# A minibinder against an Mrr-like N-terminal domain protein

The target is the restriction system protein Mrr-like N-terminal domain-containing protein from Bacillota.

Target sequence: MGHKNYYFPEKNVLKEATIEAIKELGGTATTQQINTKVAELLKLSEEILTLEDESGIGTMYEYRMRWIRTELKGKILNPKRGIWVLPEDKE

Starting binder sequence: NEAVEELVDYRYSYAGMLSDKEVKKLDDKFWEKMAKEGQRYRREQGLSLYTKKEIKEAIKKIKAILAAQ

This is the structural model for those sequences.
Amino acid sequence: MGHKNYYFPEKNVLKEATIEAIKELGGTATTQQINTKVAELLKLSEEILTLEDESGIGTMYEYRMRWIRTELKGKILNPKRGIWVLPEDKE
Amino acid sequence: NEAVEELVDYRYSYAGMLSDKEVKKLDDKFWEKMAKEGQRYRREQGLSLYTKKEIKEAIKKIKAILAAQ
């Protein structure tokens, strides 16, 4: 039972869910749409989604997802702030 | 430098919801907070922290990118 340290899914799980989320959203999605869809796909608990982030405004989930999207450079594209697009290639 | 590029890329996520007007109002506190998140990330990954030079260079590049929009 984790009281103050909750384990988020591993990075690879979050990365795969992020790509799938954009795909399900039609190949283009806002940051908020992605975070919401990933939470649905992975069935993340409300407890995980509401953990407060120590370093800034927002939640731990939002912090982790910022780095997940950053690490996905080249696999997802960011043509405009807040907008994420799957490359036009195969999938 | 890969470290500089990592922070430069982080701008997409960190500033992602800001309007063009809000971007023009960014101050040193905003950049310090972003750098702190970068250092936290490095710590979490078990990597060497960003140097002050790398942070300074990354912020300079990000500012230029945002200004060019």

All structures and binding effects described here are computed predictions, and none has been measured.

## Helices 1 and 3 around target Arg66 and Trp67

The first mutant changes binder Ser13 to Asp, Phe30 to Ala and Lys61 to Glu. It ranks far higher than the starting design and becomes the reference, the design on which further substitutions are made and judged. In helix 1, Ser13 hydrogen-bonds to the backbone of target Arg66. Asp13 gives up that bond but still rests against Arg66, adding a salt bridge to target Arg69 and packing against target Trp84. Nearby, binder Tyr12 gains contacts with target Lys80 and Arg81. Positions 30 and 61 have no lasting contact, so the new charge pair is the likeliest cause, although it is not tested alone.

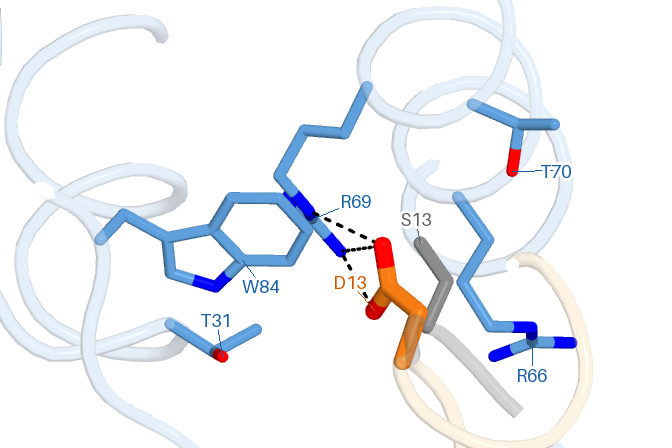
Ser13 to Asp beside target Thr31, Arg66, Arg69, Thr70 and Trp84, with the old side chain in gray, the new one in orange and target residues in blue. Only one of the repeated predictions is pictured each time, with dashes for its possible hydrogen bonds; some don't hold up in repeat predictions, and the text doesn't count them.

Changing Tyr41 to Gln in helix 3 makes predicted affinity far lower. The tyrosine lies against target Trp67 and Glu71 and hydrogen-bonds to the latter, whereas the glutamine mutant cannot be placed reliably on the target. Glutamine can form hydrogen bonds too, so the missing ingredient is probably the ring's breadth and reach.

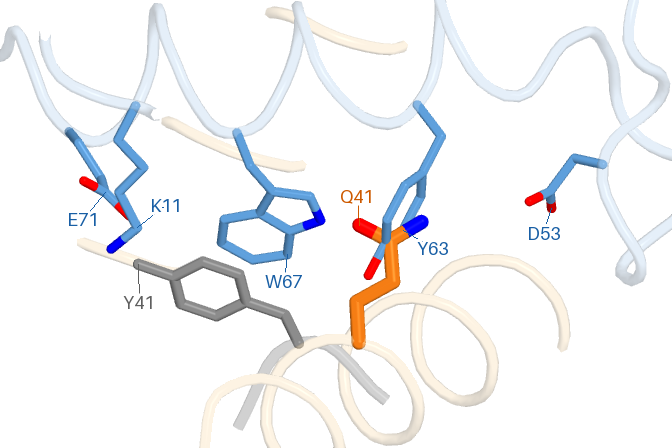
Tyr41 to Gln, overlaid on the earlier design's pose, near target Tyr63, Trp67 and Glu71.

Glu6 to Ile, Asp9 to Leu and Glu37 to Gln together rank far lower than the reference. Before the change, Glu6 leans on target Trp67, Asp9 pairs with target Lys73, and Glu37 pairs with target Arg66 while sitting close to the like-charged target Asp53. Both salt bridges become impossible, but the mutant has no dependable binding geometry and the three effects cannot be separated here.

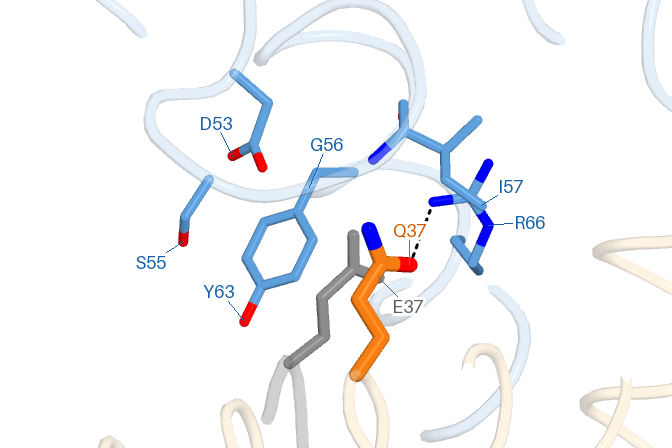
Glu37 to Gln among target Asp53, Ser55, Gly56, Ile57, Tyr63 and Arg66.

On its own, Glu37 to Gln is superior by the score and is carried forward. The neutral amide in helix 3 hydrogen-bonds to target Asp53, Ser55 and Arg66. Relief of the repulsion from Asp53 appears to outweigh the lost salt bridge with Arg66. The previous mutant's drop therefore points to Ile6, Leu9 or both.

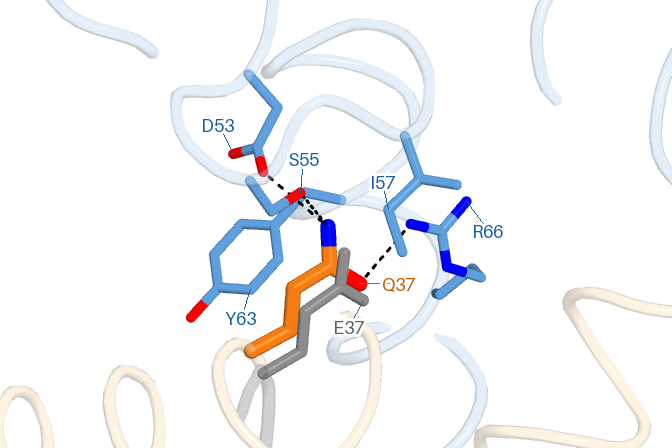
Glu37 to Gln with target Asp53, Ser55, Ile57, Tyr63 and Arg66.

With Glu6 to Ala, Asp13 to Glu and Arg40 to Lys, predicted affinity is far lower. In the reference, Glu6 touches target Trp67, Asp13 pairs with target Arg69, and Arg40 pairs with target Asp53 while lying on target Tyr63. No trustworthy complex emerges for the mutant. Two substitutions preserve charge, so side-chain length and shape may matter there, though the reduced packing surface at position 6 could also be responsible.

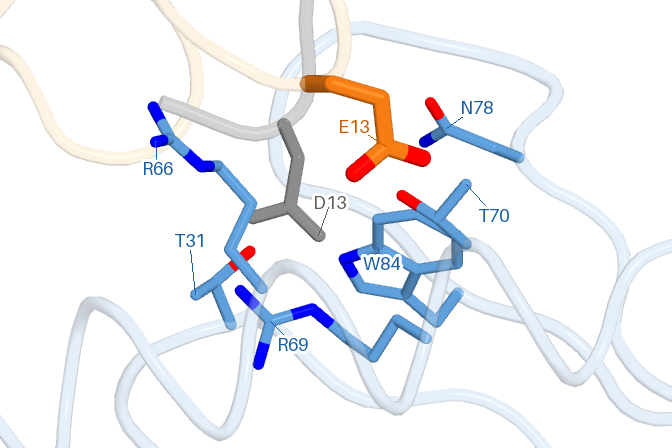
Asp13 to Glu near target Arg66, Arg69, Thr70, Asn78 and Trp84.

The mutant combining Arg11 to Met, Glu32 to Lys and Gln45 to Glu ranks higher and becomes the new reference. Only position 45, in helix 3, contacts the target consistently. Its hydrogen bond to target Lys11 becomes a salt bridge, which plausibly more than pays for bringing a negative charge near target Glu71. Contributions from the other two substitutions cannot be excluded.

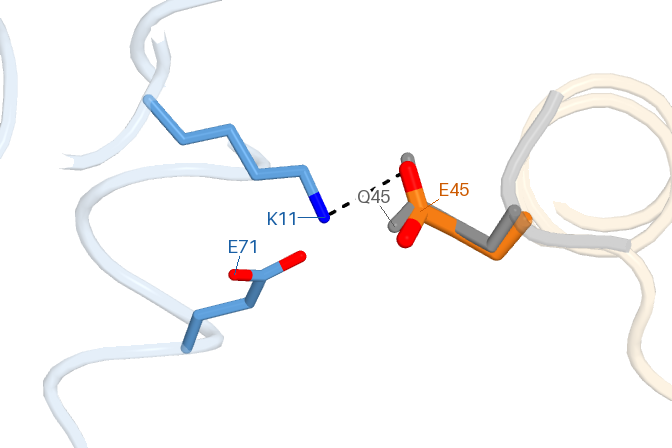
Gln45 to Glu with target Lys11 and Glu71.

## The aromatic patch and the loops that flank it

Tyr10 to Lys, Tyr14 to Leu and Glu44 to Leu give a mutant that is far inferior by the score. Tyr10 packs against and hydrogen-bonds to target Arg66 and Trp67, Tyr14 covers target Ile57 and Arg66, and Glu44 hydrogen-bonds to target Tyr63. The mutant's placement is uncertain. Losing two helix 1 rings, putting lysine beside an arginine and removing the bond to Tyr63 are all possible causes.

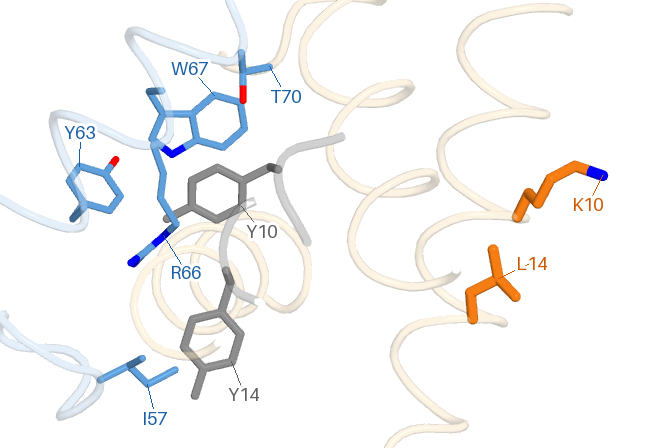
Tyr10 to Lys and Tyr14 to Leu, overlaid on the earlier design's pose, with target Ile57, Tyr63, Arg66, Trp67 and Thr70.

Predicted affinity is about unchanged by Glu5 to His, Ala15 to Ser and Asp20 to Ser, and the reference stays.

Position 5 loses its salt bridge to target Lys73, and the salt bridge from position 20 to target Arg81 becomes a hydrogen bond. Ser15 keeps the backbone bond to Arg81 and adds some packing against it. Either these two charge pairs contribute little, or the new contacts make up for them.

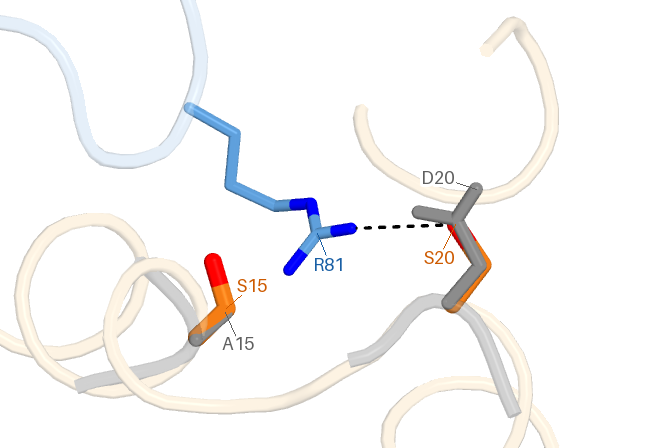
Ala15 to Ser and Asp20 to Ser around target Arg81.

Gln37 to Ser ranks about level with the reference, so glutamine is retained. The short serine only grazes target Tyr63 and Trp67 and makes none of glutamine's hydrogen bonds to target Asp53, Ser55 and Arg66. This suggests that the earlier gain at position 37 comes mainly from removing the negative charge, with the amide's bonds adding little.

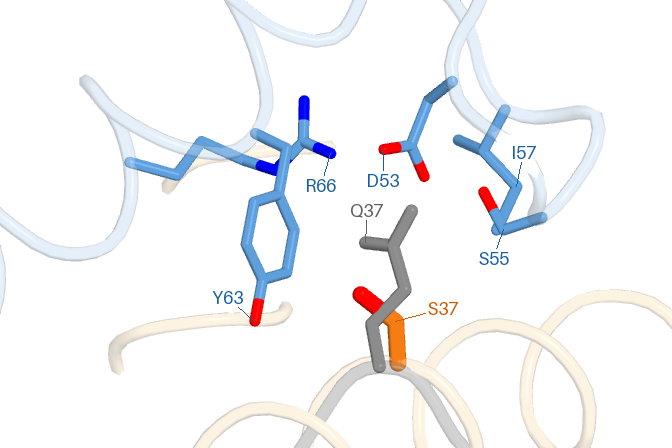
Gln37 to Ser beside target Asp53, Ser55, Ile57, Tyr63 and Arg66.

Ser19 to Val, Gly38 to Met and Glu44 to Arg make predicted affinity far lower. Loop position 19 has little contact to lose. In helix 3, Met38 now presses on target Trp67, while Arg44 lacks glutamate's hydrogen bond to target Tyr63. Binder Tyr10, Gln37 and Arg40 also lose polar links to target Trp67, Arg66 and Asp53, respectively. Added bulk at 38 or the reversed charge at 44 may be unsettling the surrounding interface.

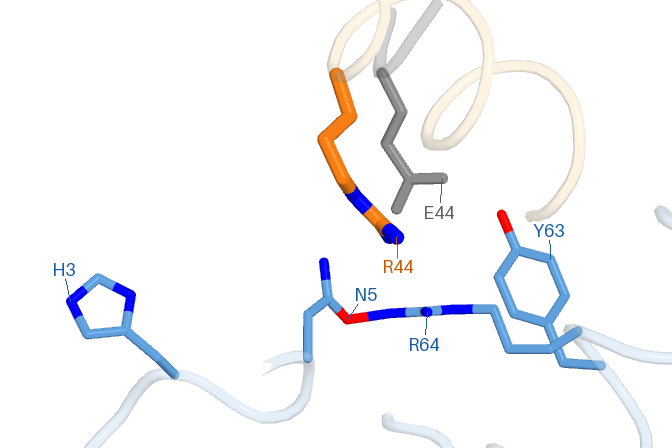
Glu44 to Arg with target His3, Asn5, Tyr63 and Arg64.

A mutant carrying Tyr10 to Phe, Tyr41 to Arg and Gln69 to Pro ranks lower. Phe10 still lies against target Arg66 and Trp67 but has no hydroxyl to bond with them, and Pro69 drops a hydrogen bond to target Arg81. Arg41 stays on target Trp67 and forms a salt bridge with target Glu71, though it approaches the positive target Lys11. Its long, flat-ended side chain may partly stand in for tyrosine, but each substitution's share of the loss is unknown.

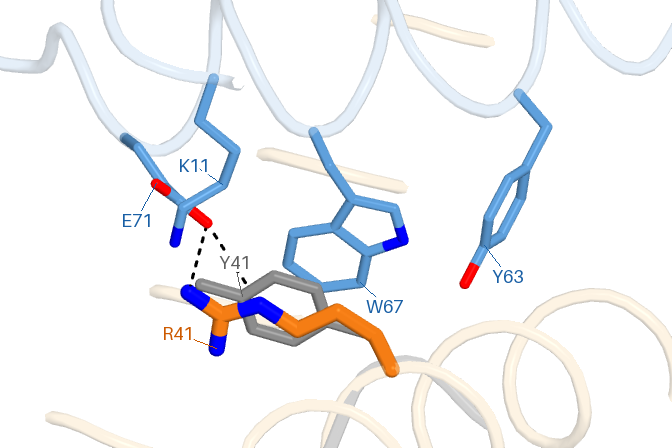
Tyr41 to Arg among target Lys11, Tyr63, Trp67 and Glu71.

The single substitution Tyr10 to Asp is roughly equivalent by the score and is not adopted. Aspartate still touches target Arg66 and Trp67, keeps a hydrogen bond to Trp67 and forms a salt bridge with Arg66. A ring thus seems dispensable here when the replacement offers a complementary charge and suitable polar contacts.

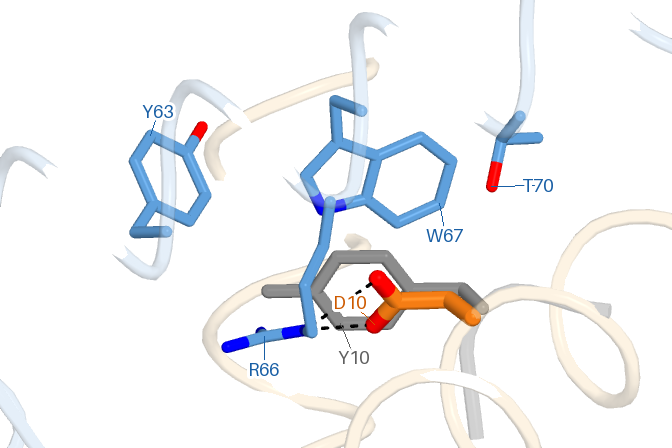
Tyr10 to Asp near target Tyr63, Arg66, Trp67 and Thr70.

For Glu6 to Arg, Tyr10 to Arg and Tyr12 to His, all in helix 1, predicted affinity is far lower. Position 6 shifts from target Trp67 to Thr70. Arg10 loses the tyrosine's hydrogen bonds and sets a positive charge beside target Arg66. His12 bonds to target Asn78 but gives up packing on target Lys80 and the bond to the backbone of target Arg81. Repulsion at position 10 would fit the aspartate and lysine mutants, although neither positive residue is tested alone.

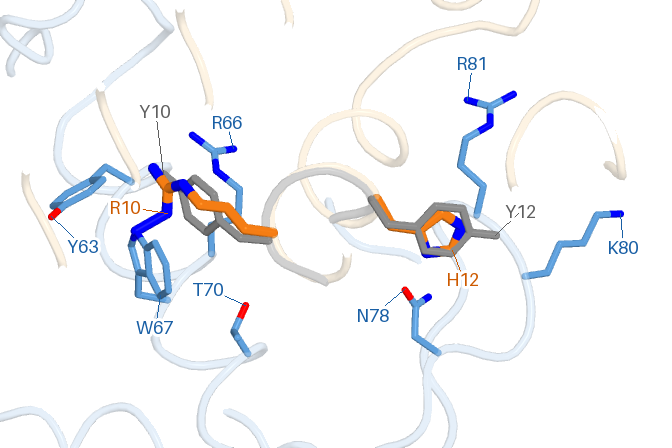
Tyr10 to Arg and Tyr12 to His with target Arg66, Trp67, Asn78, Lys80 and Arg81.

Leu18 to Tyr, in the loop after helix 1, leaves the ranking essentially unchanged, and leucine stays. Both residues hydrogen-bond to target Arg81 through their own backbone, which probably explains why the side chain makes so little difference.

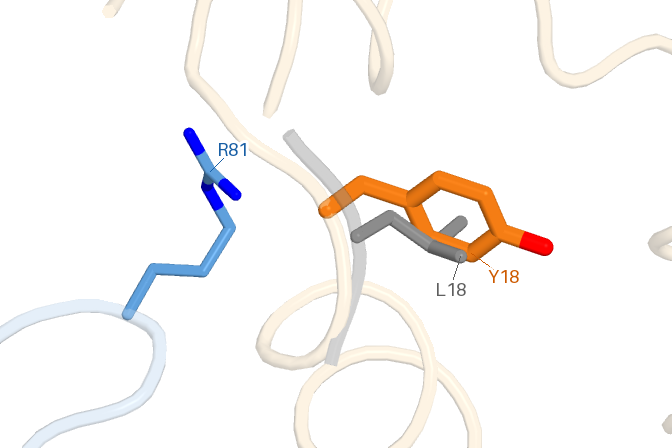
Leu18 to Tyr next to target Arg81.

Combining Tyr10 to Leu, Tyr12 to Glu and Glu44 to Val is far inferior by the score. Leucine and valine cannot supply the side-chain hydrogen bonds that Tyr10 makes to target Arg66 and Trp67 and that Glu44 makes to target Tyr63. Glu12 lacks the ring that lies across target Asn78, Lys80 and Arg81. Any of these losses could matter, but the modelled complex is too uncertain to show which.

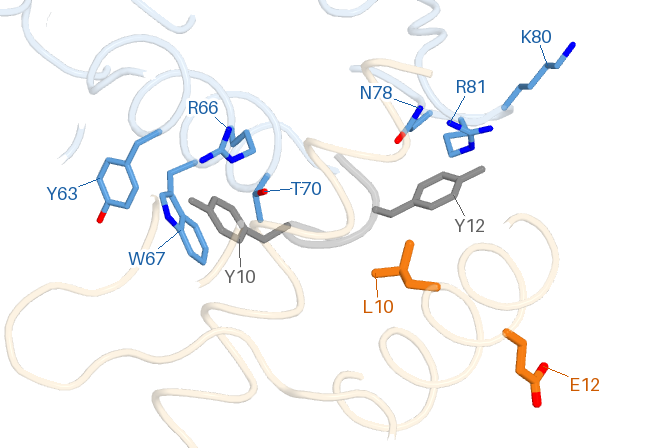
Tyr12 to Glu and Tyr10 to Leu, overlaid on the earlier design's pose, with target Arg66, Trp67, Asn78, Lys80 and Arg81.

## Helix 3 beside target Ile57

Ala30 to Phe, Met34 to Leu and Ser48 to Glu leave predicted affinity about where it is and are not kept. Phe30 gains contact with target Ile57, Leu34 rests on that residue as methionine does, and loop position 48 still has no regular partner. Binder Tyr10 loses its hydrogen bond to target Trp67. Extra hydrophobic cover on Ile57 brings no evident net benefit in this combination.

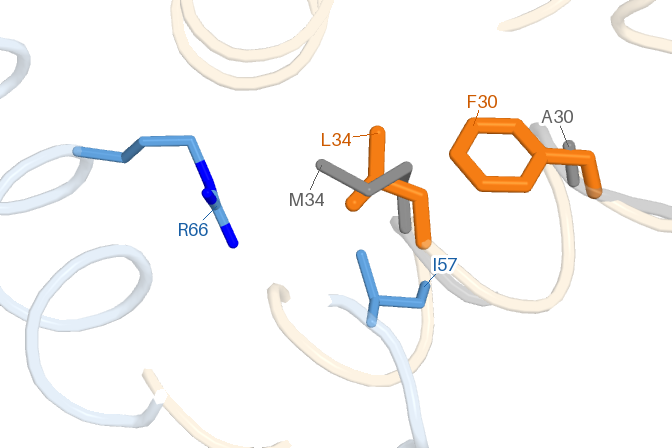
Met34 to Leu and Ala30 to Phe with target Ile57 and Arg66.

The mutant with Glu5 to Thr, Glu6 to Thr and Lys33 to Asn ranks on a par with the reference, which stands. The threonines largely withdraw from target Lys73 and Trp67, while Asn33 keeps contact with target Ile57 and adds a bond to the backbone of target Ser55. Binder Tyr10, Gln37 and Tyr41 also lose hydrogen bonds, so the contacts do not fully explain the even result.

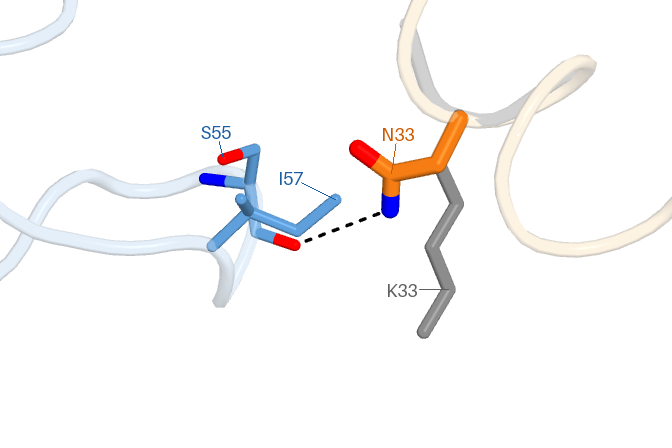
Lys33 to Asn beside target Ser55 and Ile57.

## The whole interface

The best design overall ranks far higher than the start and has a confidently predicted interface. It carries Arg11 to Met, Ser13 to Asp, Phe30 to Ala, Glu32 to Lys, Glu37 to Gln, Gln45 to Glu and Lys61 to Glu.

Final binder sequence: NEAVEELVDYMYDYAGMLSDKEVKKLDDKAWKKMAKQGQRYRREEGLSLYTKKEIKEAIKEIKAILAAQ

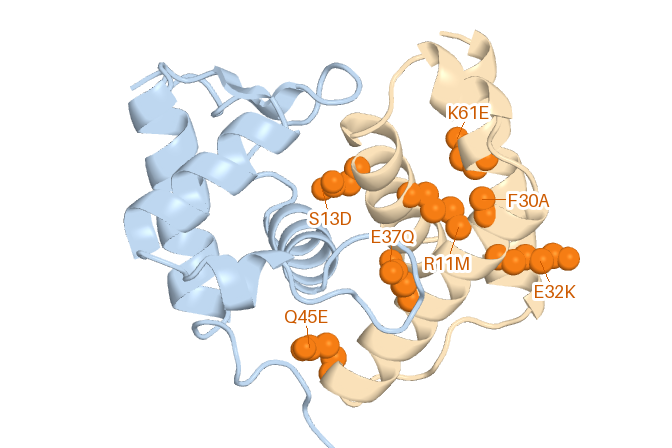
The final complex, with the target in pale blue, the binder in pale orange and side chains that differ from the start as orange spheres.

On binder helix 1, the predictions favor aspartate at 13 facing target Arg69, and tyrosine or aspartate at 10 against target Arg66 and Trp67. On helix 3, they favor tyrosine at 41 against target Trp67 and Glu71, a neutral polar residue at 37 near target Asp53, and glutamate at 45 facing target Lys11. Single substitutions support the choices at 10, 37 and 41. Those at 13 and 45 are inferred from combined mutants, as is the case for keeping binder Asp9, Tyr12, Tyr14, Gly38, Arg40 and Glu44. Binder positions 5, 15, 18, 20, 33 and 34 tolerate the replacements tried.

The predictions disfavor glutamate at 37 and glutamine in place of the ring at 41. With less certainty, they also argue against a positive or purely hydrophobic side chain at 10, hydrophobic replacement of the acids at 6 and 9 together, added bulk at 38 and loss of the acid at 44.